Shaping a two-helix minibinder for a gamma-glutamyl-gamma-aminobutyrate hydrolase family protein

A tyrosine on a strand, with an aromatic ring for packing and a hydroxyl for hydrogen bonding, marks this site on a gamma-glutamyl-gamma-aminobutyrate hydrolase family protein from Eggerthellaceae. Around it lie nonpolar side chains and scattered charges. Every structure here is predicted, and every verdict on binding is computed from those structures, not measured.

Target sequence: MSESHAHHKPVVGIVPTKLPEPYDDGINHYALAVRSAGAKPYLLPVTDDVGAYETIFPHMDGFLLTGGKDIDPVRYGDTEDDPSVTDHLPGREELEHLILCYSDEFDVPIMGICRGMQMLNVFYGGSLHLDLATQTKQQTHFANHFQTLPFSEPSHHVTLEPRGSLARILQTHSTQVNSMHHQGIFELAPELRAAAYDDQGLIEAIEHPDKPFTIGVQWHPEFLGTRNSMNLLFERFVDACQEESQHKKEKRANIAIDRIHTGFVWPQVSFIDRQPKITN

Starting binder, 66 residues: MTKKEKIELYLRGEKFYLKVALETMKALKELRQAGVSEDKLHELFWESVDVLEKRYENILEEYENG

Here is the predicted structure of the unmutated complex.
Amino acid sequence: MSESHAHHKPVVGIVPTKLPEPYDDGINHYALAVRSAGAKPYLLPVTDDVGAYETIFPHMDGFLLTGGKDIDPVRYGDTEDDPSVTDHLPGREELEHLILCYSDEFDVPIMGICRGMQMLNVFYGGSLHLDLATQTKQQTHFANHFQTLPFSEPSHHVTLEPRGSLARILQTHSTQVNSMHHQGIFELAPELRAAAYDDQGLIEAIEHPDKPFTIGVQWHPEFLGTRNSMNLLFERFVDACQEESQHKKEKRANIAIDRIHTGFVWPQVSFIDRQPKITN
Amino acid sequence: MTKKEKIELYLRGEKFYLKVALETMKALKELRQAGVSEDKLHELFWESVDVLEKRYENILEEYENG
């Protein structure tokens, strides 16, 4: 086992995203957060070439599902129109589906942030509130879910499940977090466990108890890493990715030129073909 | 540099990054189809990530110094 392999930083595949206008400062804070924790960020381009993903996913050591616009309600069985769903990044949901299928099959570490947490829940069979401010089934404290404070400043409290991974990672049962969302988990997927709640009982974090690292948070820890210990979340994630990297190095050394993974069938997805419009 | 100019500089660099990343993915796919071992594909992939990481670091330095 060579020293050079033991020193390679894990590679984290990051889903493309764009923050909405007053919060878009042009910086990929997800990439900065994983880099600061000791990983190499890899920004995943969107393409309809599934074979390219099949080639490189075995060399990814973890995945980060990022924030963004609302998930299409059809993905969680809701027939209501969601006026906040926009076609802001064609092919993104298809890429996320490929990542989730691969991560679930091979236990690749994955973290979901904000929309990414919601996508984890939806993938495993859960559902979302379409809009927390207008859903009256349960009272919510989050009528103003887009905080006016800088995102580096927490705006509300969460309670962490004492026996969950997140409480162990953050070394506390209670913390303060930021907020920029109007949706949240309605039905938690059966395989997942709630890892945090706000003061009104809204799920603010989830985990898959049977995976090495599958954690979603509703807040934006990528803006908090210099305060309140959120750097520990990214550090634990990168540690899990390093463990995956070492496992795969041993596996690759014993595999012929054929496929690494027998029996896995890549899901069929239809990507939106986004080509530049040619005008006069 | 203004905040707008810094943002534009970063976004242009990220667009270039994504173009190179896509071309690299397609090239690695072709090499795999040609029978290159998974161990060699991993080495080539990791070297490409190192190149992209250096580009990302240069963009961040320009952003911080502007």
């Amino acid at each position: 086992m060579s020293e050079s392999h033991a020193h390679h930083k894990p590679v984290v595949g990051i889903v493309p995203t764009k923050l909405p206008e007053p919060y878009d400062d042009g910086i990929n804070h997800y990439a900065l957060a994983v880099r600061s924790a000791g990983a190499k960020p890899y920004l995943l381009p969107v393409t309809d070439d599934v074979g390219a993903y099949e080639t490189i996913f075995p060399h990814m050591d973890g995945f980060l599902l990022t924030g963004g616009k609302d998930i299409d309600p059809v993905r969680y069985g809701d027939t209501e129109d969601d006026p906040s769903v926009t076609d802001h990044l064609p092919g993104r949901e298809e890429l996320e589906h490929l990542i989730l299928c691969y991560s679930d099959e091979f236990d690749v570490p994955i973290m979901g942030i904000c929309r990414g947490m919601q996508m984890l829940n939806v993938f495993y069979g859960g559902s979302l509130h379409l809009d927390l401010a207008t859903q009256t089934k349960q009272q919510t404290h989050f009528a103003n879910h887009f905080q006016t404070l800088p995102f580096s400043e927490p705006s509300h409290h969460v309670t962490l499940e004492p026996r969950g991974s997140l409480a162990r990672i953050l070394q506390t049962h209670s913390t303060q977090v930021n907020s920029m969302h109007h949706q949240g988990i309605f039905e938690l997927a059966p395989e997942l466990r709630a890892a945090a709640y706000d003061d009104q009982g809204l799920i603010e974090a989830i985990e898959h108890p049977d995976k090495p690292f599958t954690i979603g948070v509703q807040w934006h820890p990528e803006f908090l890493g210099t305060r309140n210990s959120m750097n520990l979340l990214f550090e634990r994630f990168v540690d899990a990715c390093q463990e995956e990297s070492q496992h795969k190095k041993e596996k690759r050394a014993n595999i012929a030129i054929d496929r690494i993974h027998t029996g896995f069938v890549w899901p069929q997805v239809s990507f939106i073909d986004r080509q530049p419009k040619i005008t006069n | 540099m203004t905040k707008k100019e810094k943002i534009e500089l970063y976004l242009r660099g990220e667009k270039f990054y994504l173009k190179v990343a896509l071309e690299t993915m397609k090239a690695l796919k072709e090499l795999r189809q040609a029978g290159v071992s998974e161990d060699k594909l991993h080495e080539l992939f990791w070297e490409s990530v190192d190149v992209l990481e250096k580009r990302y670091e240069n963009i961040l330095e320009e952003y911080e110094n502007g």

That tyrosine is the target's Y42, initially touched by binder F45, V49 and L52. Each design changes the template, meaning the best binder so far, and is compared with it.

What does E14R+L41M do? Predicted affinity stays about the same, so the template stands. Binder E14 rests against target L43, whereas R14 forms a salt bridge with target D24. Position 41 remains peripheral. Binder Y10 loses its hydrogen bond to the backbone of target N28, which may offset the new charge pair.

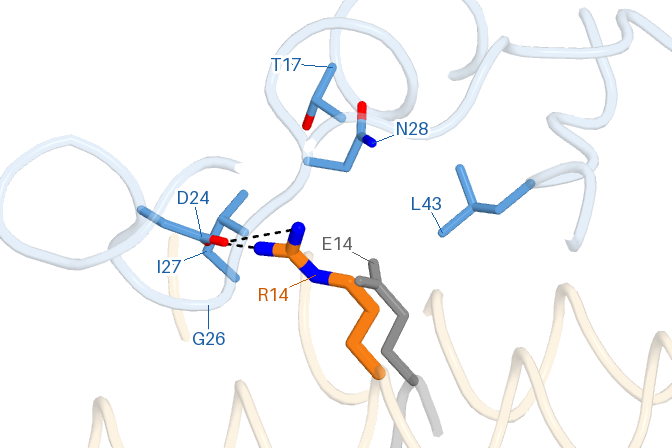
E14R near target D24 and L43, with the old side chain gray, the new one orange and target residues blue. The close-ups each come from a single predicted structure, whose polar contacts are dashed; some don't hold up in repeat predictions, and the text doesn't count them.

How does L28F+W46F fare? It is expected to reduce affinity and is set aside. Binder W46 spreads across target H8, K9, V11 and K40, while the smaller F46 keeps only H8 and V11. F28, like the leucine, just grazes the target. Either the lost coverage or the extra bulk at 28 could be responsible.

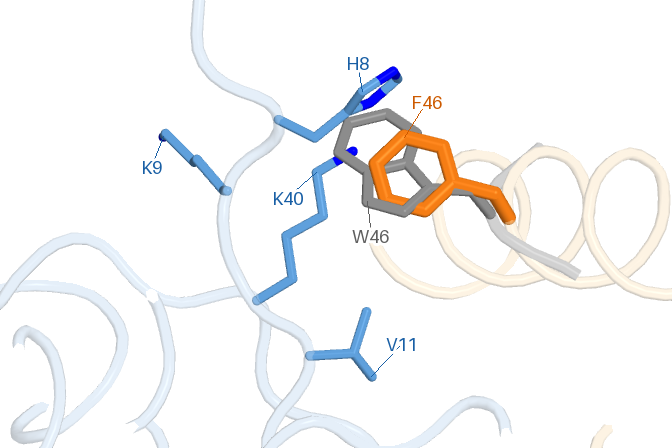
W46F beside target H8, K9, V11 and K40.

What comes of Y17W+S37T? Predicted affinity decreases. Binder W17 preserves the tyrosine's hydrogen bond to the backbone of target L43 and adds packing on P41 and Y42. However, binder L52 loses target Y42, so the larger ring may displace a neighbor. Loop position 37 has no lasting target contact in either form.

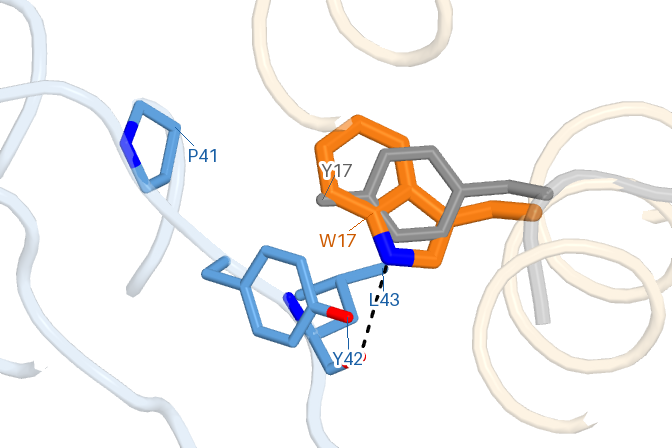
Y17W with target P41, Y42 and L43.

What happens with L22Y+L28Y? This pair is expected to reduce affinity. Binder Y22 lies on target P45 and T47 just as leucine does, and Y28 stays marginal to target T55 and I56. Farther away, binder Y10 loses target N28. The rings add bulk without new partners, but their own contacts do not explain the decline.

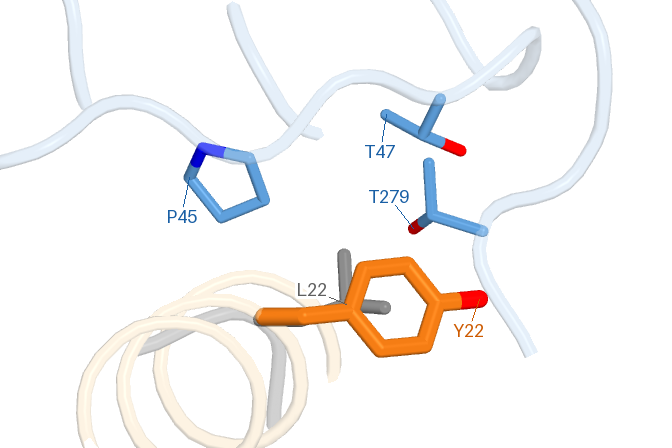
L22Y near target P45, T47 and T279.

And A21E+F45I? Predicted affinity goes down. Binder E21 keeps the alanine's contact with target P45 and gains a hydrogen bond to Y42. Binder F45 fills a largely nonpolar patch of target V11, Y42, I56, H59 and M60, of which I45 reaches only I56 and H59. Underfilling that patch is a plausible cause, though placing a carboxylate at the interface may also cost something.

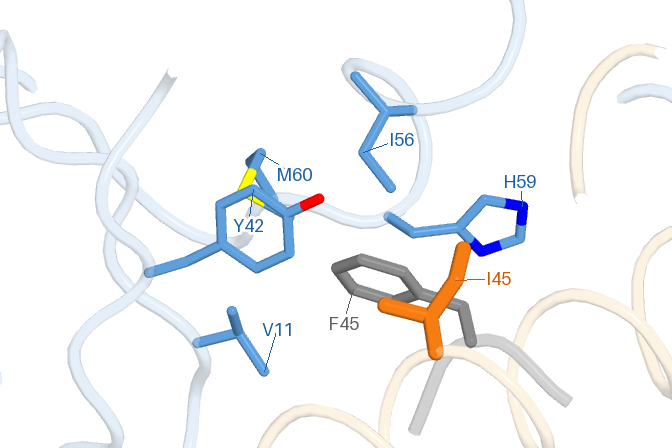
F45I among target V11, Y42, I56, H59 and M60.

Where does Y17M+M25K lead? Predicted affinity decreases sharply, and the binder takes a different pose. Binder M17 cannot supply the tyrosine's hydrogen bond to the target L43 backbone and settles on Y42 and I56. Binder M25 nestles among target P45, A52, Y53 and I56, whereas K25 only skims G51 and T55. A charge probably suits that nonpolar hollow poorly, but both changes remove good contacts.

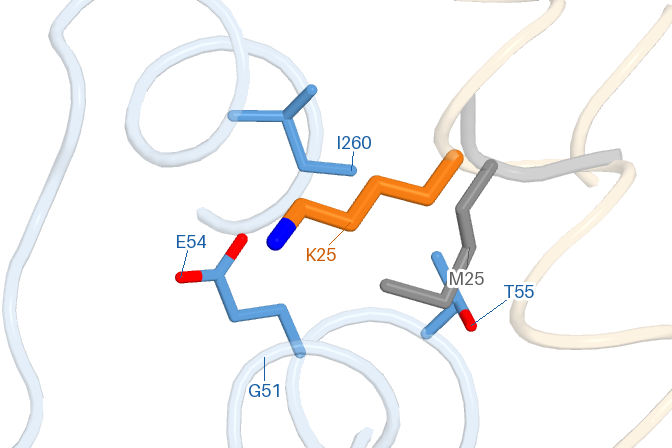
M25K near target G51, E54, T55 and I260, with the old binder laid onto the new pose.

What is the effect of E53D+Y56D? Expected affinity is essentially unchanged, and the template stays. Binder E53 hardly reaches target R35 and K40, while D53 forms salt bridges with both. D56 gives up the tyrosine's packing on target A31 and R35. Better charge pairing may balance the lost ring.

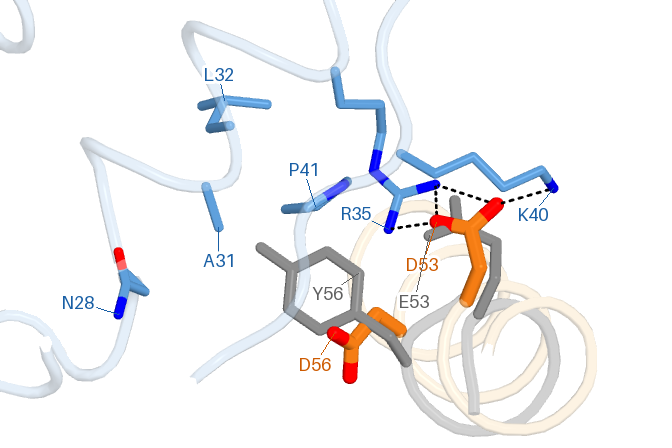
E53D and Y56D around target A31, R35 and K40.

How does L28V+F45Y turn out? It is expected to reduce affinity greatly, and no reliable pose emerges, so the new contacts cannot be read. Binder L28 is marginal in the template, while F45 sits against target V11, Y42, I56, H59 and M60. An added hydroxyl may be hard to bury there, although the valine could also disturb its helix.

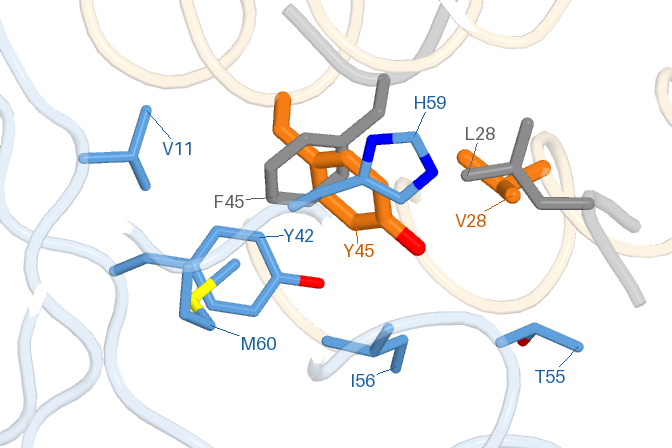
F45Y and L28V with target V11, Y42, T55, I56, H59 and M60.

What about L18I+G35N? Predicted affinity falls steeply. Binder L18 packs against target L43 and P45, but I18, branched closer to its backbone, keeps only P45. Binder H42 also loses its hydrogen bond to target H59. Position 35 makes no persistent target contact, yet replacing a loop glycine could alter how the helices meet, so the cause is uncertain.

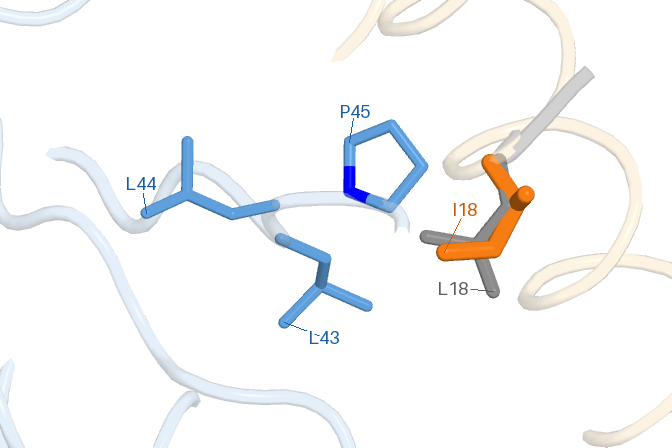
L18I beside target L43, L44 and P45.

What does D39A+L52P bring? A large decrease in predicted affinity, with a shifted pose. Binder A39 loses the aspartate's faint contact with target R252, and P52 loses the leucine's packing on target Y42. Binder Y17 no longer bonds to the target L43 backbone. Proline interrupts a helix's hydrogen bonding, making it the likelier cause.

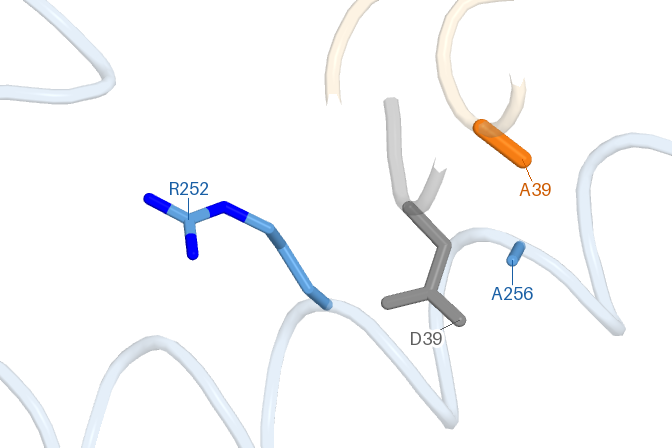
D39A near target R252 and A256.

What follows from G13F+Y56F? Predicted affinity increases, and this design becomes the template. Binder F56 covers target A31 and R35 as the tyrosine does, suggesting the hydroxyl is dispensable. Position 13 has no stable target contact before or after, though replacing glycine could steady its helix. Binder Y10 trades its hydrogen bond to the backbone of target N28 for one to the side chain. The contacts do not reveal which change helps.

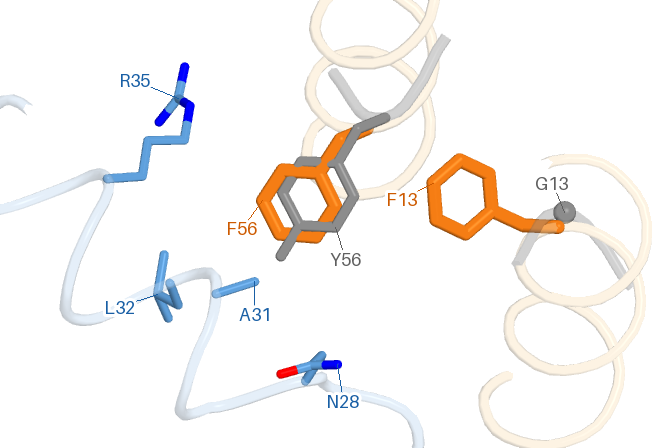
Y56F and G13F with target N28, A31, L32 and R35.

How does E38D+I59F compare? It is expected to enhance affinity, and both changes join the template. Binder E38 simply leans on target W266. The shorter D38 keeps that packing, adds a hydrogen bond to W266 and forms a salt bridge with target R259, so its carboxylate seems better placed. Binder F59 brushes target G26 and I27, where isoleucine has no regular partner, and binder H42 gains a hydrogen bond to target R252. Either change may contribute.

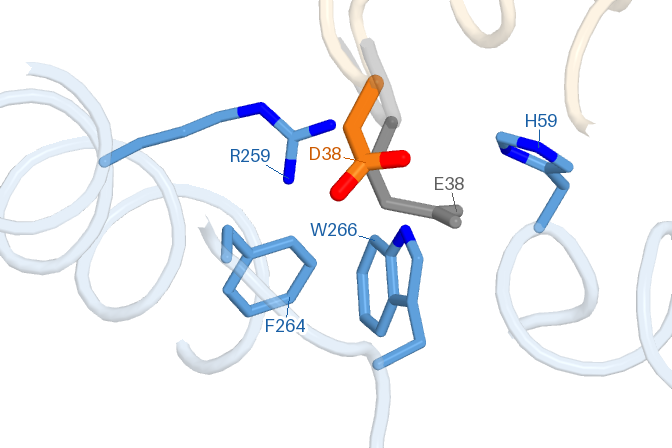
E38D with target H59, R259, F264 and W266.

What does I7V+F56M yield? Predicted affinity barely moves, and the template is kept. Binder V7 touches target D24 just as isoleucine does. Binder F56 now packs on target A31, R35 and P41, while M56 retains only P41. Together with the aspartate tried earlier, this suggests that a ring at 56 is optional.

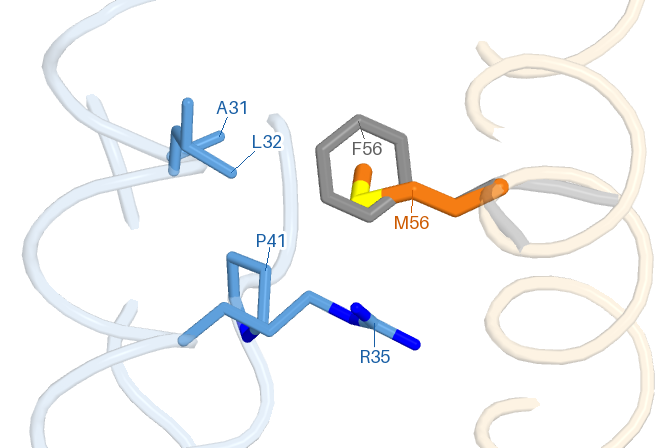
F56M near target A31, L32, R35 and P41.

And L22E+W46L? No clear change in affinity is expected, so neither is adopted. Binder E22 keeps target P45 but loses T47. L46 only grazes target H8 and V11, giving up the tryptophan's packing on them and on K40. Such tolerance makes it harder to blame position 46 alone for the predicted decrease with L28F+W46F.

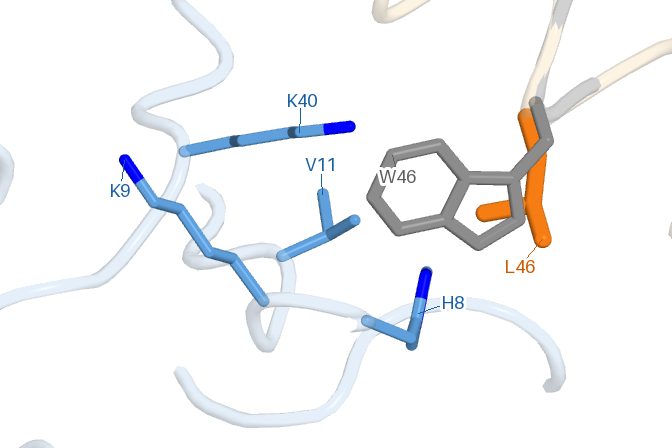
W46L beside target H8, K9, V11 and K40.

What results from L41V+L60M? Predicted affinity holds roughly level, and the template remains. Binder position 41 is still at the fringe, near target H59. Binder L60 packs on target I27 and L32, whereas M60 keeps only I27. Modest nonpolar swaps appear acceptable at these edges.

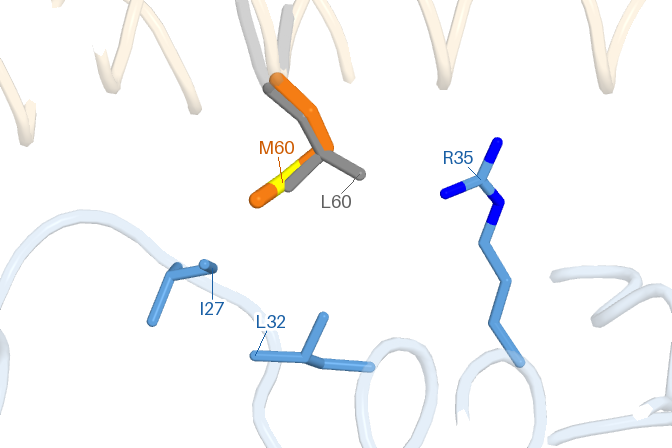
L60M near target I27, L32 and R35.

The best design overall carries G13F+E38D+Y56F+I59F. Its predicted affinity is far higher than the starting binder's, and its modelled interface is confident.

Final sequence: MTKKEKIELYLRFEKFYLKVALETMKALKELRQAGVSDDKLHELFWESVDVLEKRFENFLEEYENG

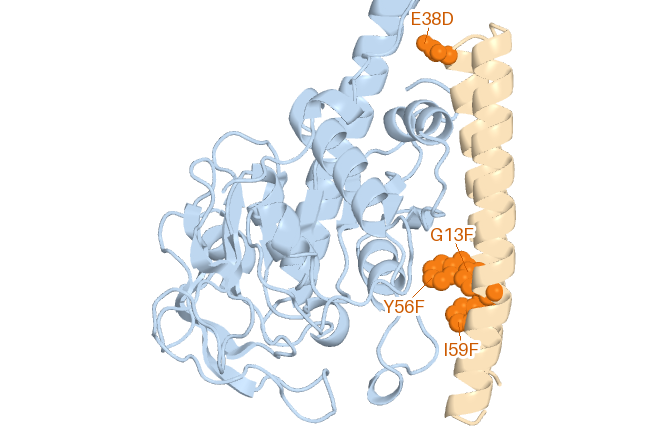
The final complex, target pale blue and binder pale orange, with side chains that differ from the start as orange spheres.

So what does this target want from a binder? The predictions favor a nonpolar center: binder F45 in the patch of target V11, Y42, I56, H59 and M60, and binder M25 among target P45, A52, Y53 and I56. Binder L18 covers target L43 and P45, binder V49 and L52 lie against target Y42, and binder Y17 bonds to the target's strand backbone.

Around that center, the models favor complementary charges. Binder D38 meets target R259 and W266, binder D50 pairs with target K40, binder E53 and E57 with target R35, and binder K29 with target D49. The favored design also has phenylalanines at binder 13, 56 and 59, while positions 7, 22, 41, 46, 56 and 60 each tolerate some substitution.

Because changes come in pairs, the cautions are inferences. The predictions argue against shrinking F45 or giving it a hydroxyl, charging position 25, replacing Y17 and putting proline in a helix. Binder L18, L28 and G35 are also safer left alone, since every design that alters them has lower predicted affinity.